A tyrosine on a loop, just past the end of a helix, is the landmark of this site, with greasy side chains around it and a beta strand nearby. The target is a sugar phosphate isomerase/epimerase family protein from Jeotgalibaca porci, possibly just one domain of it. Every structure and binding effect here is computed, and none is measured.

Target sequence: MAKIGVQGSTVKQQFQELGVYETMKRLSEIGYKSVEISQVETSPENIAAIKKACEDFGMEVAAMSASLEPQVEGGESLTTHYDKIVADCKAVDADLLRIGMLPISAMASLDLVLEFCEKVNEVTQKLKEDGITLYY

Starting binder, 74 residues: SKSLEFEILEKVLEFLKEKAADLDDDDDKVVSYSVVLFVELDGIDYKVHVFVDVINKNGKITVFASVTMEKKDN

Computed backbone of the complex, before any changes:
Amino acid sequence: MAKIGVQGSTVKQQFQELGVYETMKRLSEIGYKSVEISQVETSPENIAAIKKACEDFGMEVAAMSASLEPQVEGGESLTTHYDKIVADCKAVDADLLRIGMLPISAMASLDLVLEFCEKVNEVTQKLKEDGITLYY
Amino acid sequence: SKSLEFEILEKVLEFLKEKAADLDDDDDKVVSYSVVLFVELDGIDYKVHVFVDVINKNGKITVFASVTMEKKDN
Repeated sequence: MAKIGVQGSTVKQQFQELGVYETMKRLSEIGYKSVEISQVETSPENIAAIKKACEDFGMEVAAMSASLEPQVEGGESLTTHYDKIVADCKAVDADLLRIGMLPISAMASLDLVLEFCEKVNEVTQKLKEDGITLYY
Repeated sequence: SKSLEFEILEKVLEFLKEKAADLDDDDDKVVSYSVVLFVELDGIDYKVHVFVDVINKNGKITVFASVTMEKKDN
């Protein structure tokens, strides 16, 4: 039977106002069985809270979200924080990773779009070796 | 009182349960689509955009919804 979940962007405000633990509790009470963790800072504290919510409410984290390259200076991305992103996925038992939108720089030309796609293909193979399926 | 997002998500869950993907394929794949729902809450009509990803990984099927909504113009 399919597990029905919510993408974290839908509950971004709730993550901020209630925190990740309470938000996952509320989703579980509604009847959702899974969540894509996105729009949440992946601090050690929040990772622990996510794991606790999974244990307490029977929720799973089927997916997390990341970008290929930093969206802001110093931001997390697969090209700059690969090992940390993989470690976070493993910590919450997520084996799916959603890649974000095409970066603004790649919108400038077809050649840049093709370069983005090539980089995504490379990281897809690397993630697959770590047991993580990238999807868009 | 409940947040609007949680109330909308209750209605969206009912929809998703009806439309849950029935995939016979064991290969990994992702299918994405969108739908518009019209939902009334407390006398207010909302246009609800639901973006759905159906992910099959080794026979485990996950359905994710991303939801945005807008109050309908009078």

The binder lays its helix against that tyrosine, the target's Tyr32. Its third strand pairs with the target's strand from Lys3 to Gln7, while its second reaches the target's Asp95, Leu96 and Arg98. All mutations are in the binder.

## Reversing a charge

Lys47→Arg with Lys60→Glu is predicted to destabilize the complex. Position 47 makes no lasting contact either way. The binder's Lys60 forms a salt bridge with the target's Glu60, whereas glutamate pairs with the target's Lys3 but sits near Glu60's like charge. That repulsion may outweigh the new pairing.

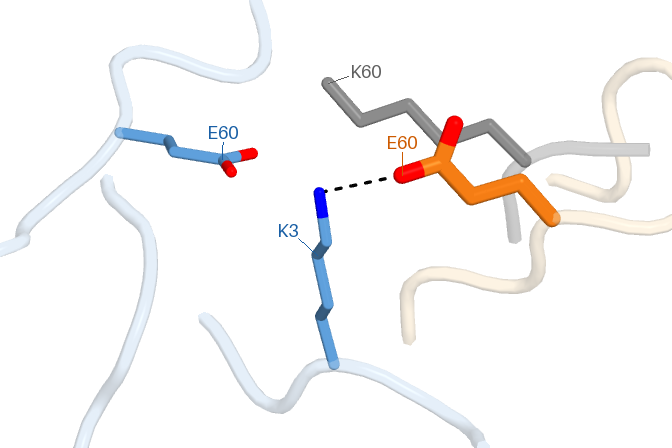
Lys60→Glu beside the target's Lys3 and Glu60, with the old side chain in gray, the new in orange and target residues in blue. These views use one predicted model apiece and draw its polar contacts as dashes; the discussion ignores those that don't recur across predictions.

## Glycine in the third strand

With Ile61→Leu and Ala65→Gly, predicted affinity is lower than for the starting design. Both positions keep their backbone hydrogen bonds to the target's strand, so their contacts offer little explanation. Glycine's flexibility may make the pairing more costly.

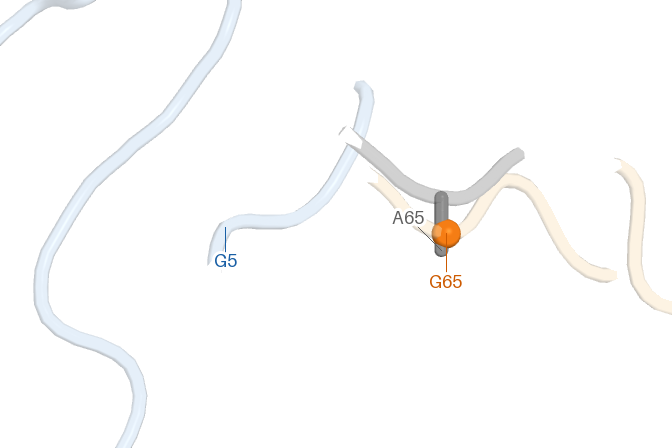
Ala65→Gly next to the target's Gly5.

## Reworking the helix face

The mutant carrying Phe6→Lys, Leu9→Phe, Glu10→Arg and Asp28→Gln comes out behind in the prediction. The binder's Phe6 nestles among the target's Gln14, Leu18, Arg26, Leu27 and Ile30, but lysine reaches only Ile30. The new Phe9 picks up the target's Val11, Leu27 and Ile30, apparently without making up for the lost ring. Arg10 only grazes Ile30, and position 28 stays clear of the target.

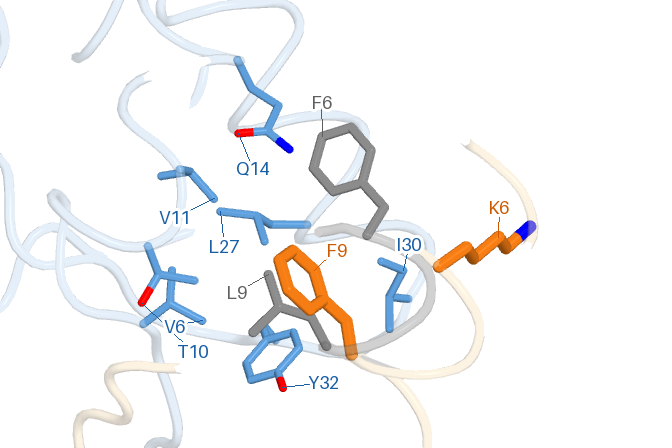
Leu9→Phe and Phe6→Lys with the target's Val11, Gln14, Leu27, Ile30 and Tyr32.

## An acid and a leucine

Ile55→Asp plus Ala65→Leu is predicted to destabilize the complex severely. The binder's Ile55 rests on the target's Leu96 and Tyr135, a greasy surface that aspartate abandons. Leu65 reaches the target's Tyr32 just as the binder's Leu13 loses a hydrogen bond to it, which suggests crowding.

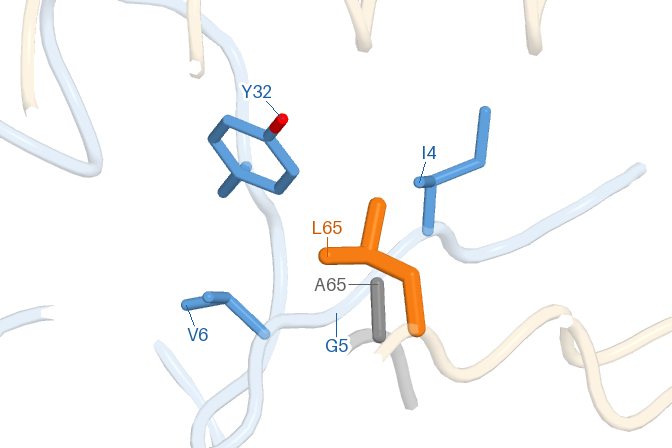
Ala65→Leu among the target's Ile4, Gly5, Val6 and Tyr32.

## Methionine and isoleucine

Glu5→Met with Phe64→Ile comes out ahead in the prediction and becomes the best design so far. Methionine gives up a hydrogen bond to the target's Gln14 and leans on its Thr10. Ile64 covers less ground than phenylalanine, touching the target's Gln7, Glu36 and Ala62, but beta-branched residues suit strands. Either mutation could account for the gain.

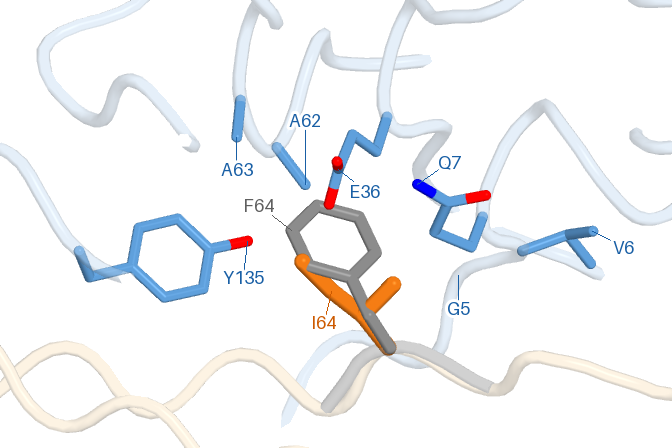
Phe64→Ile with the target's Gly5, Val6, Gln7, Glu36 and Ala62.

## Tyrosine at 57, leucine at 65

Predicted affinity falls when Lys57→Tyr and Ala65→Leu are added to this design. Tyrosine lies against the target's Leu96, Thr133 and Tyr135 but forfeits lysine's salt bridge to Asp95. Leu65 presses on the target's Ile4 and Tyr32, and the binder's Leu13 again loses its hydrogen bond to Tyr32, strengthening the case for crowding.

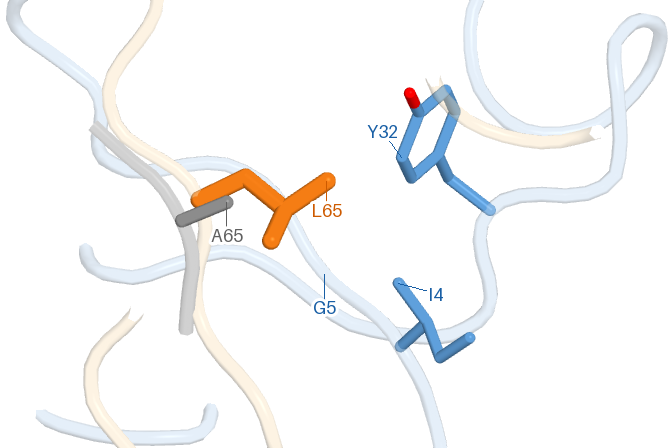
Ala65→Leu beside the target's Ile4, Gly5 and Tyr32.

## Histidine on the helix

Together, Leu13→His, Asn56→His, Lys57→Arg and Ser66→Ala are predicted to stabilize the complex. All four are kept in the new best design so far.

His13 preserves leucine's packing on the target's Ile4, Ile30, Gly31 and Tyr32 and adds a hydrogen bond to the Gly31 backbone. Arg57 maintains the salt bridge to the target's Asp95, Ala66 settles against its Gln7, and His56 has no stable contact. This mutant alone cannot show which change matters.

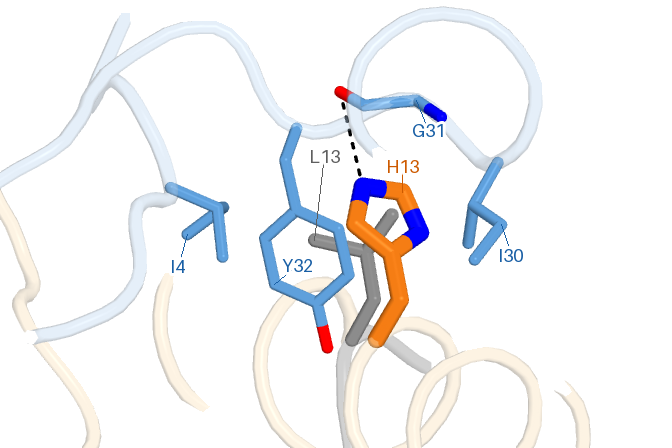
Leu13→His with the target's Ile4, Ile30, Gly31 and Tyr32.

## The amino terminus

Ser1→Asp, Lys2→Leu, Lys17→Arg and Ile61→Leu lower the predicted affinity. Leu2 finds the target's Gln13, Gln14, Glu17 and Leu18, Asp1 brushes its Gln14, and Arg17 reaches its Ile4. Meanwhile the binder's Met5 lets go of Gln14, and position 61 keeps the same partners. The contacts do not readily explain the drop.

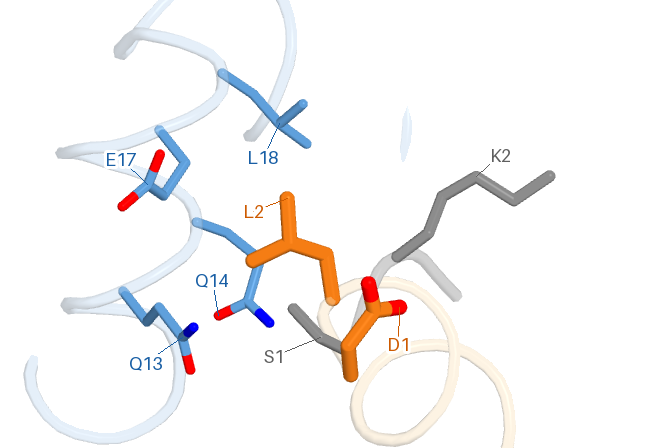
Lys2→Leu and Ser1→Asp near the target's Gln13, Gln14, Glu17 and Leu18.

## Rings along the strand

His13→Asn, Val63→Tyr, Ile64→Ser and Ala65→Phe put the mutant far behind in the prediction. Asn13 stops packing against the target's Ile4, Ile30 and Gly31, and Ser64 trades nonpolar contact for hydrogen bonds to its Gln7 and Glu36. Both new rings land on the target's Ile4, with Phe65 also meeting Val6 and Tyr32. They may overfill the space beside the binder's helix.

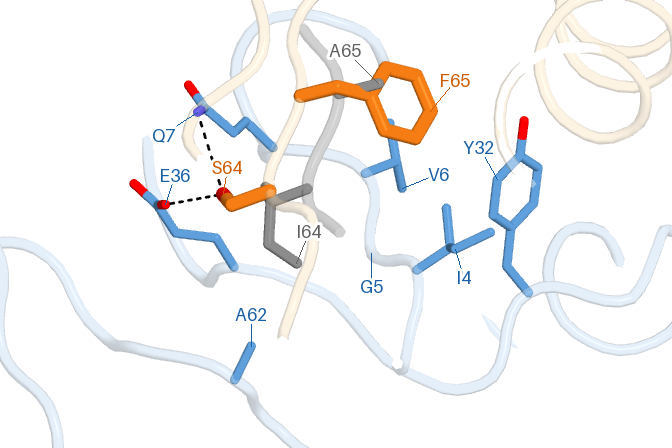
Ala65→Phe and Ile64→Ser with the target's Ile4, Val6, Gln7, Tyr32 and Glu36.

## Revisiting position 13

His13→Leu with Ala20→Ser leaves predicted affinity about the same, and the best design so far stands. Leucine covers the same target residues without the hydrogen bond to Gly31, while position 20 loses only a glancing touch on the target's Ala2. Filling the space at 13 therefore seems more important than histidine's extra bond.

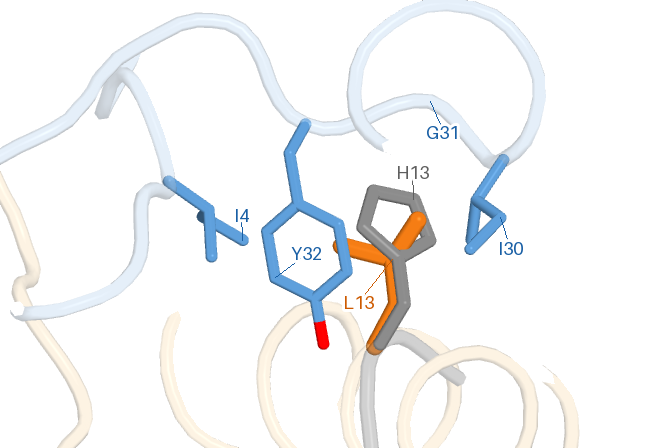
His13→Leu against the target's Ile4, Ile30, Gly31 and Tyr32.

## Lysine and valine

Glu10→Lys and Ile64→Val come out level in the prediction and are not carried forward. Either residue at 10 lies against the target's Ile30, probably through its carbon chain, so charge seems unimportant. Valine loses the target's Gly5 and Ala62 but retains Val6 and Gln7, along with a shape that favors strands.

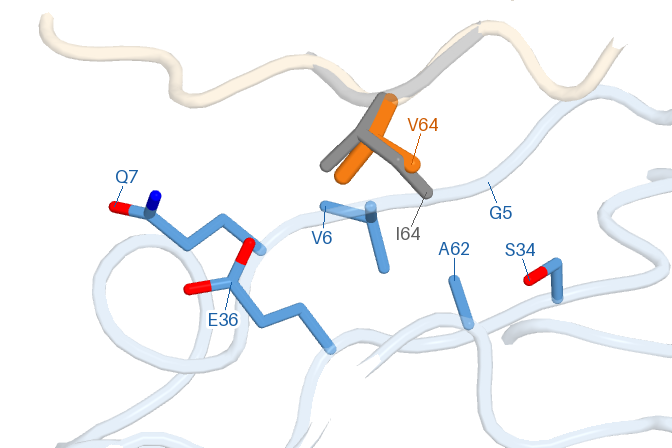
Ile64→Val with the target's Gly5, Val6, Gln7 and Ala62.

## Glutamates at 9 and 53

Predicted affinity is much lower with Leu9→Glu, His13→Gln, Asp53→Glu and Ile61→Leu. Glu9 hydrogen-bonds to the target's Tyr32 but loses Thr10 and brings a charge into a largely nonpolar spot. Gln13 no longer reaches the target's Ile4. Glu53 keeps the salt bridge to the target's Arg98 while approaching its negative Glu36, and Leu61 mirrors isoleucine's contacts. Several penalties may be adding up.

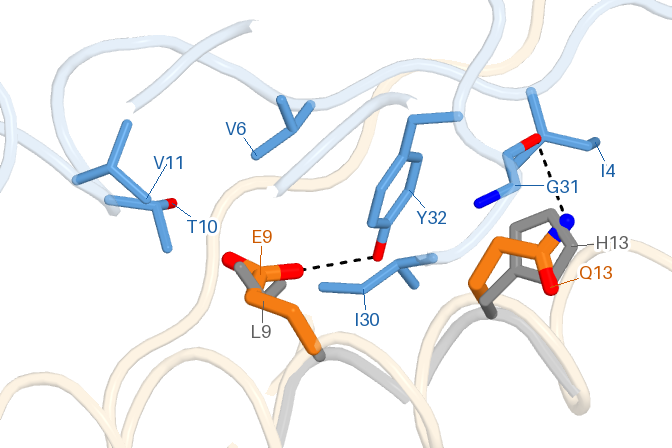
His13→Gln and Leu9→Glu with the target's Ile4, Thr10, Gly31 and Tyr32.

## Charges on the helix

Leu9→Lys with Ala20→Glu is predicted to destabilize the complex greatly. The binder shifts: Lys9 moves off the target's Thr10 toward Ile4 and Gly31, and the binder's Phe6 loses the target's Gln14 and Leu18. Since Glu20 makes no persistent contact, lysine is the likelier cause, suggesting that position 9 resists charge of either sign.

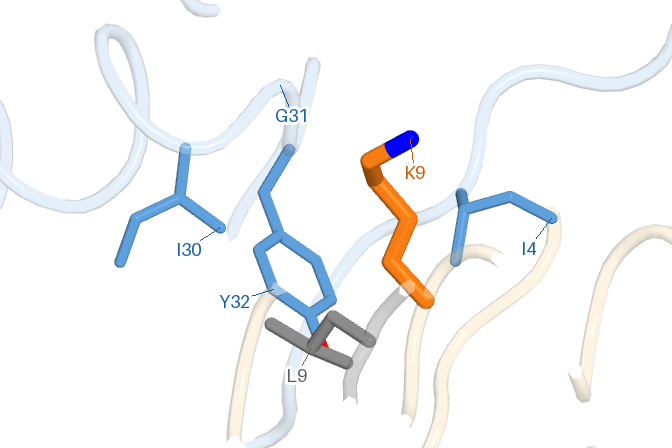
Leu9→Lys near the target's Ile4, Gly31 and Tyr32, with the old binder overlaid on the new pose.

## Basic residues on the strands

Ile55→Lys and Ala65→Arg finish well behind in the prediction. Lys55 leaves the target's Leu96 and Tyr135 for a salt bridge with its Glu36. Arg65 loses the backbone hydrogen bonds to the target's Gly5 and Gln7, and the binder moves into a different pose. One new ion pair seems poor compensation for disrupted packing and strand pairing.

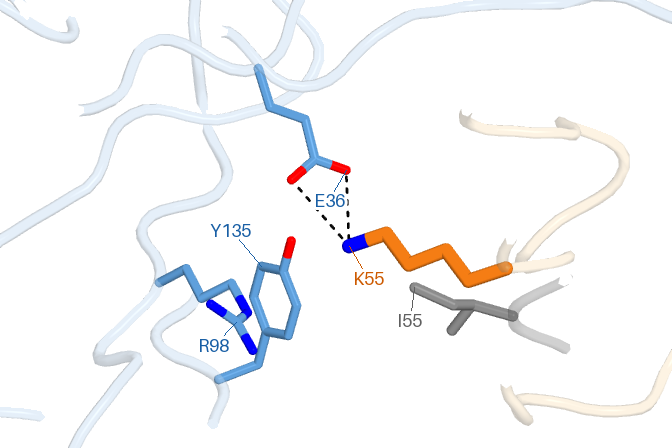
Ile55→Lys with the target's Glu36, Arg98 and Tyr135, the old binder superimposed on the new pose.

## Moving the ring

The combination of Met5→Phe, Phe6→Ala, Val30→Ile and Asp53→Tyr has lower predicted affinity. Phe5 adds the target's Val11, and the binder's Ile30 meets the target's Tyr135. However, Ala6 all but vacates the patch around the target's Leu18 and Leu27, and Tyr53 gives up the salt bridge to its Arg98. Either loss could explain the result.

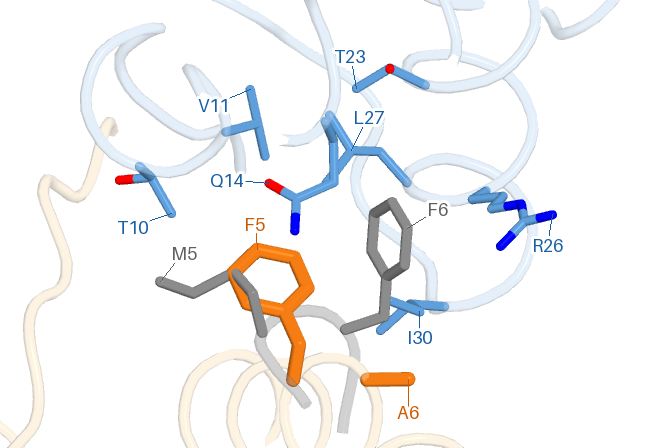
Phe6→Ala and Met5→Phe with the target's Thr10, Val11, Gln14, Leu27 and Ile30.

## Histidine at 57

Glu7→Lys, Lys19→Glu, Arg57→His and Lys72→Leu make little difference to predicted affinity and are not kept. Only position 57 holds a steady contact. Histidine replaces the salt bridge to the target's Asp95 with a hydrogen bond and packs against its Leu96 and Thr133, while the binder's Asn58 also bonds to Asp95. Neutral polar partners may be enough here.

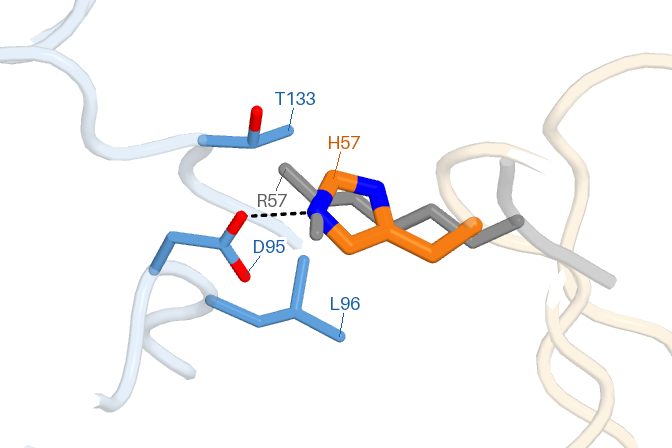
Arg57→His beside the target's Asp95, Leu96 and Thr133.

## Histidine at 6, proline at 61

Phe6→His, Glu10→Gln, Leu16→Ile and Ile61→Pro sharply reduce predicted affinity. Of phenylalanine's partners on the target, the smaller, more polar His6 keeps only Ile30. Proline has no backbone NH to donate, and position 61 loses its pairing with the target's Lys3. Gln10 and Ile16 preserve their contacts, so His6 and Pro61 are the main suspects.

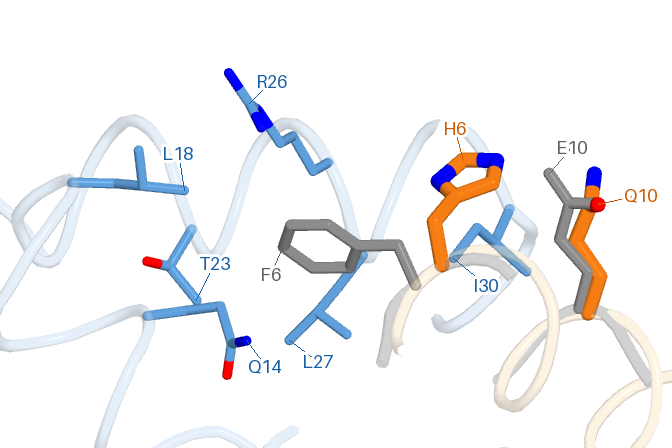
Phe6→His and Glu10→Gln with the target's Gln14, Leu18, Arg26, Leu27 and Ile30.

## What this target wants

The best design overall carries Glu5→Met, Leu13→His, Asn56→His, Lys57→Arg, Phe64→Ile and Ser66→Ala. It comes out far ahead of the start in the prediction, with a confidently modelled interface.

Final sequence: SKSLMFEILEKVHEFLKEKAADLDDDDDKVVSYSVVLFVELDGIDYKVHVFVDVIHRNGKITVIAAVTMEKKDN

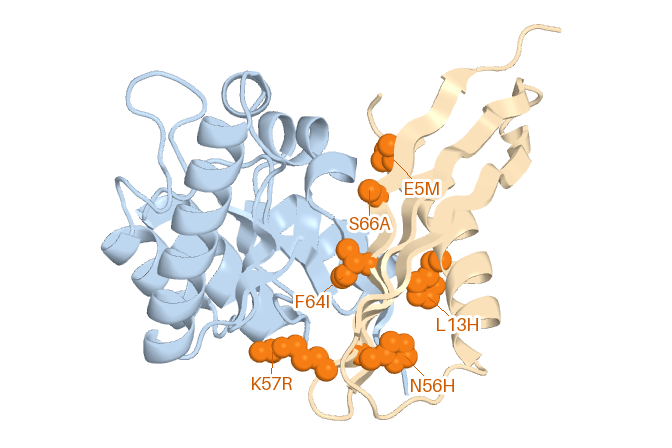
The final complex, with the target in pale blue, the binder in pale orange and side chains that differ from the start as orange spheres.

Every mutant combines changes, so preferences at single positions are inferences. On the binder's helix, the predictions favor phenylalanine at 6, spanning the target's Leu18, Leu27 and Ile30, with uncharged leucine at 9 and histidine or leucine at 13 against the target's Tyr32.

On the third strand, they favor unbroken backbone pairing through positions 61, 63 and 65, with isoleucine at 61, isoleucine or valine at 64, and alanine at 65. On the second, they favor aspartate at 53 for the target's Arg98, nonpolar isoleucine at 55 for its Leu96 and Tyr135, and a hydrogen-bond donor at 57 for its Asp95.

The changes to avoid, by these predictions, are charges at 9 or 55, small or polar residues at 6, proline at 61, and either glycine or bulky side chains at 65.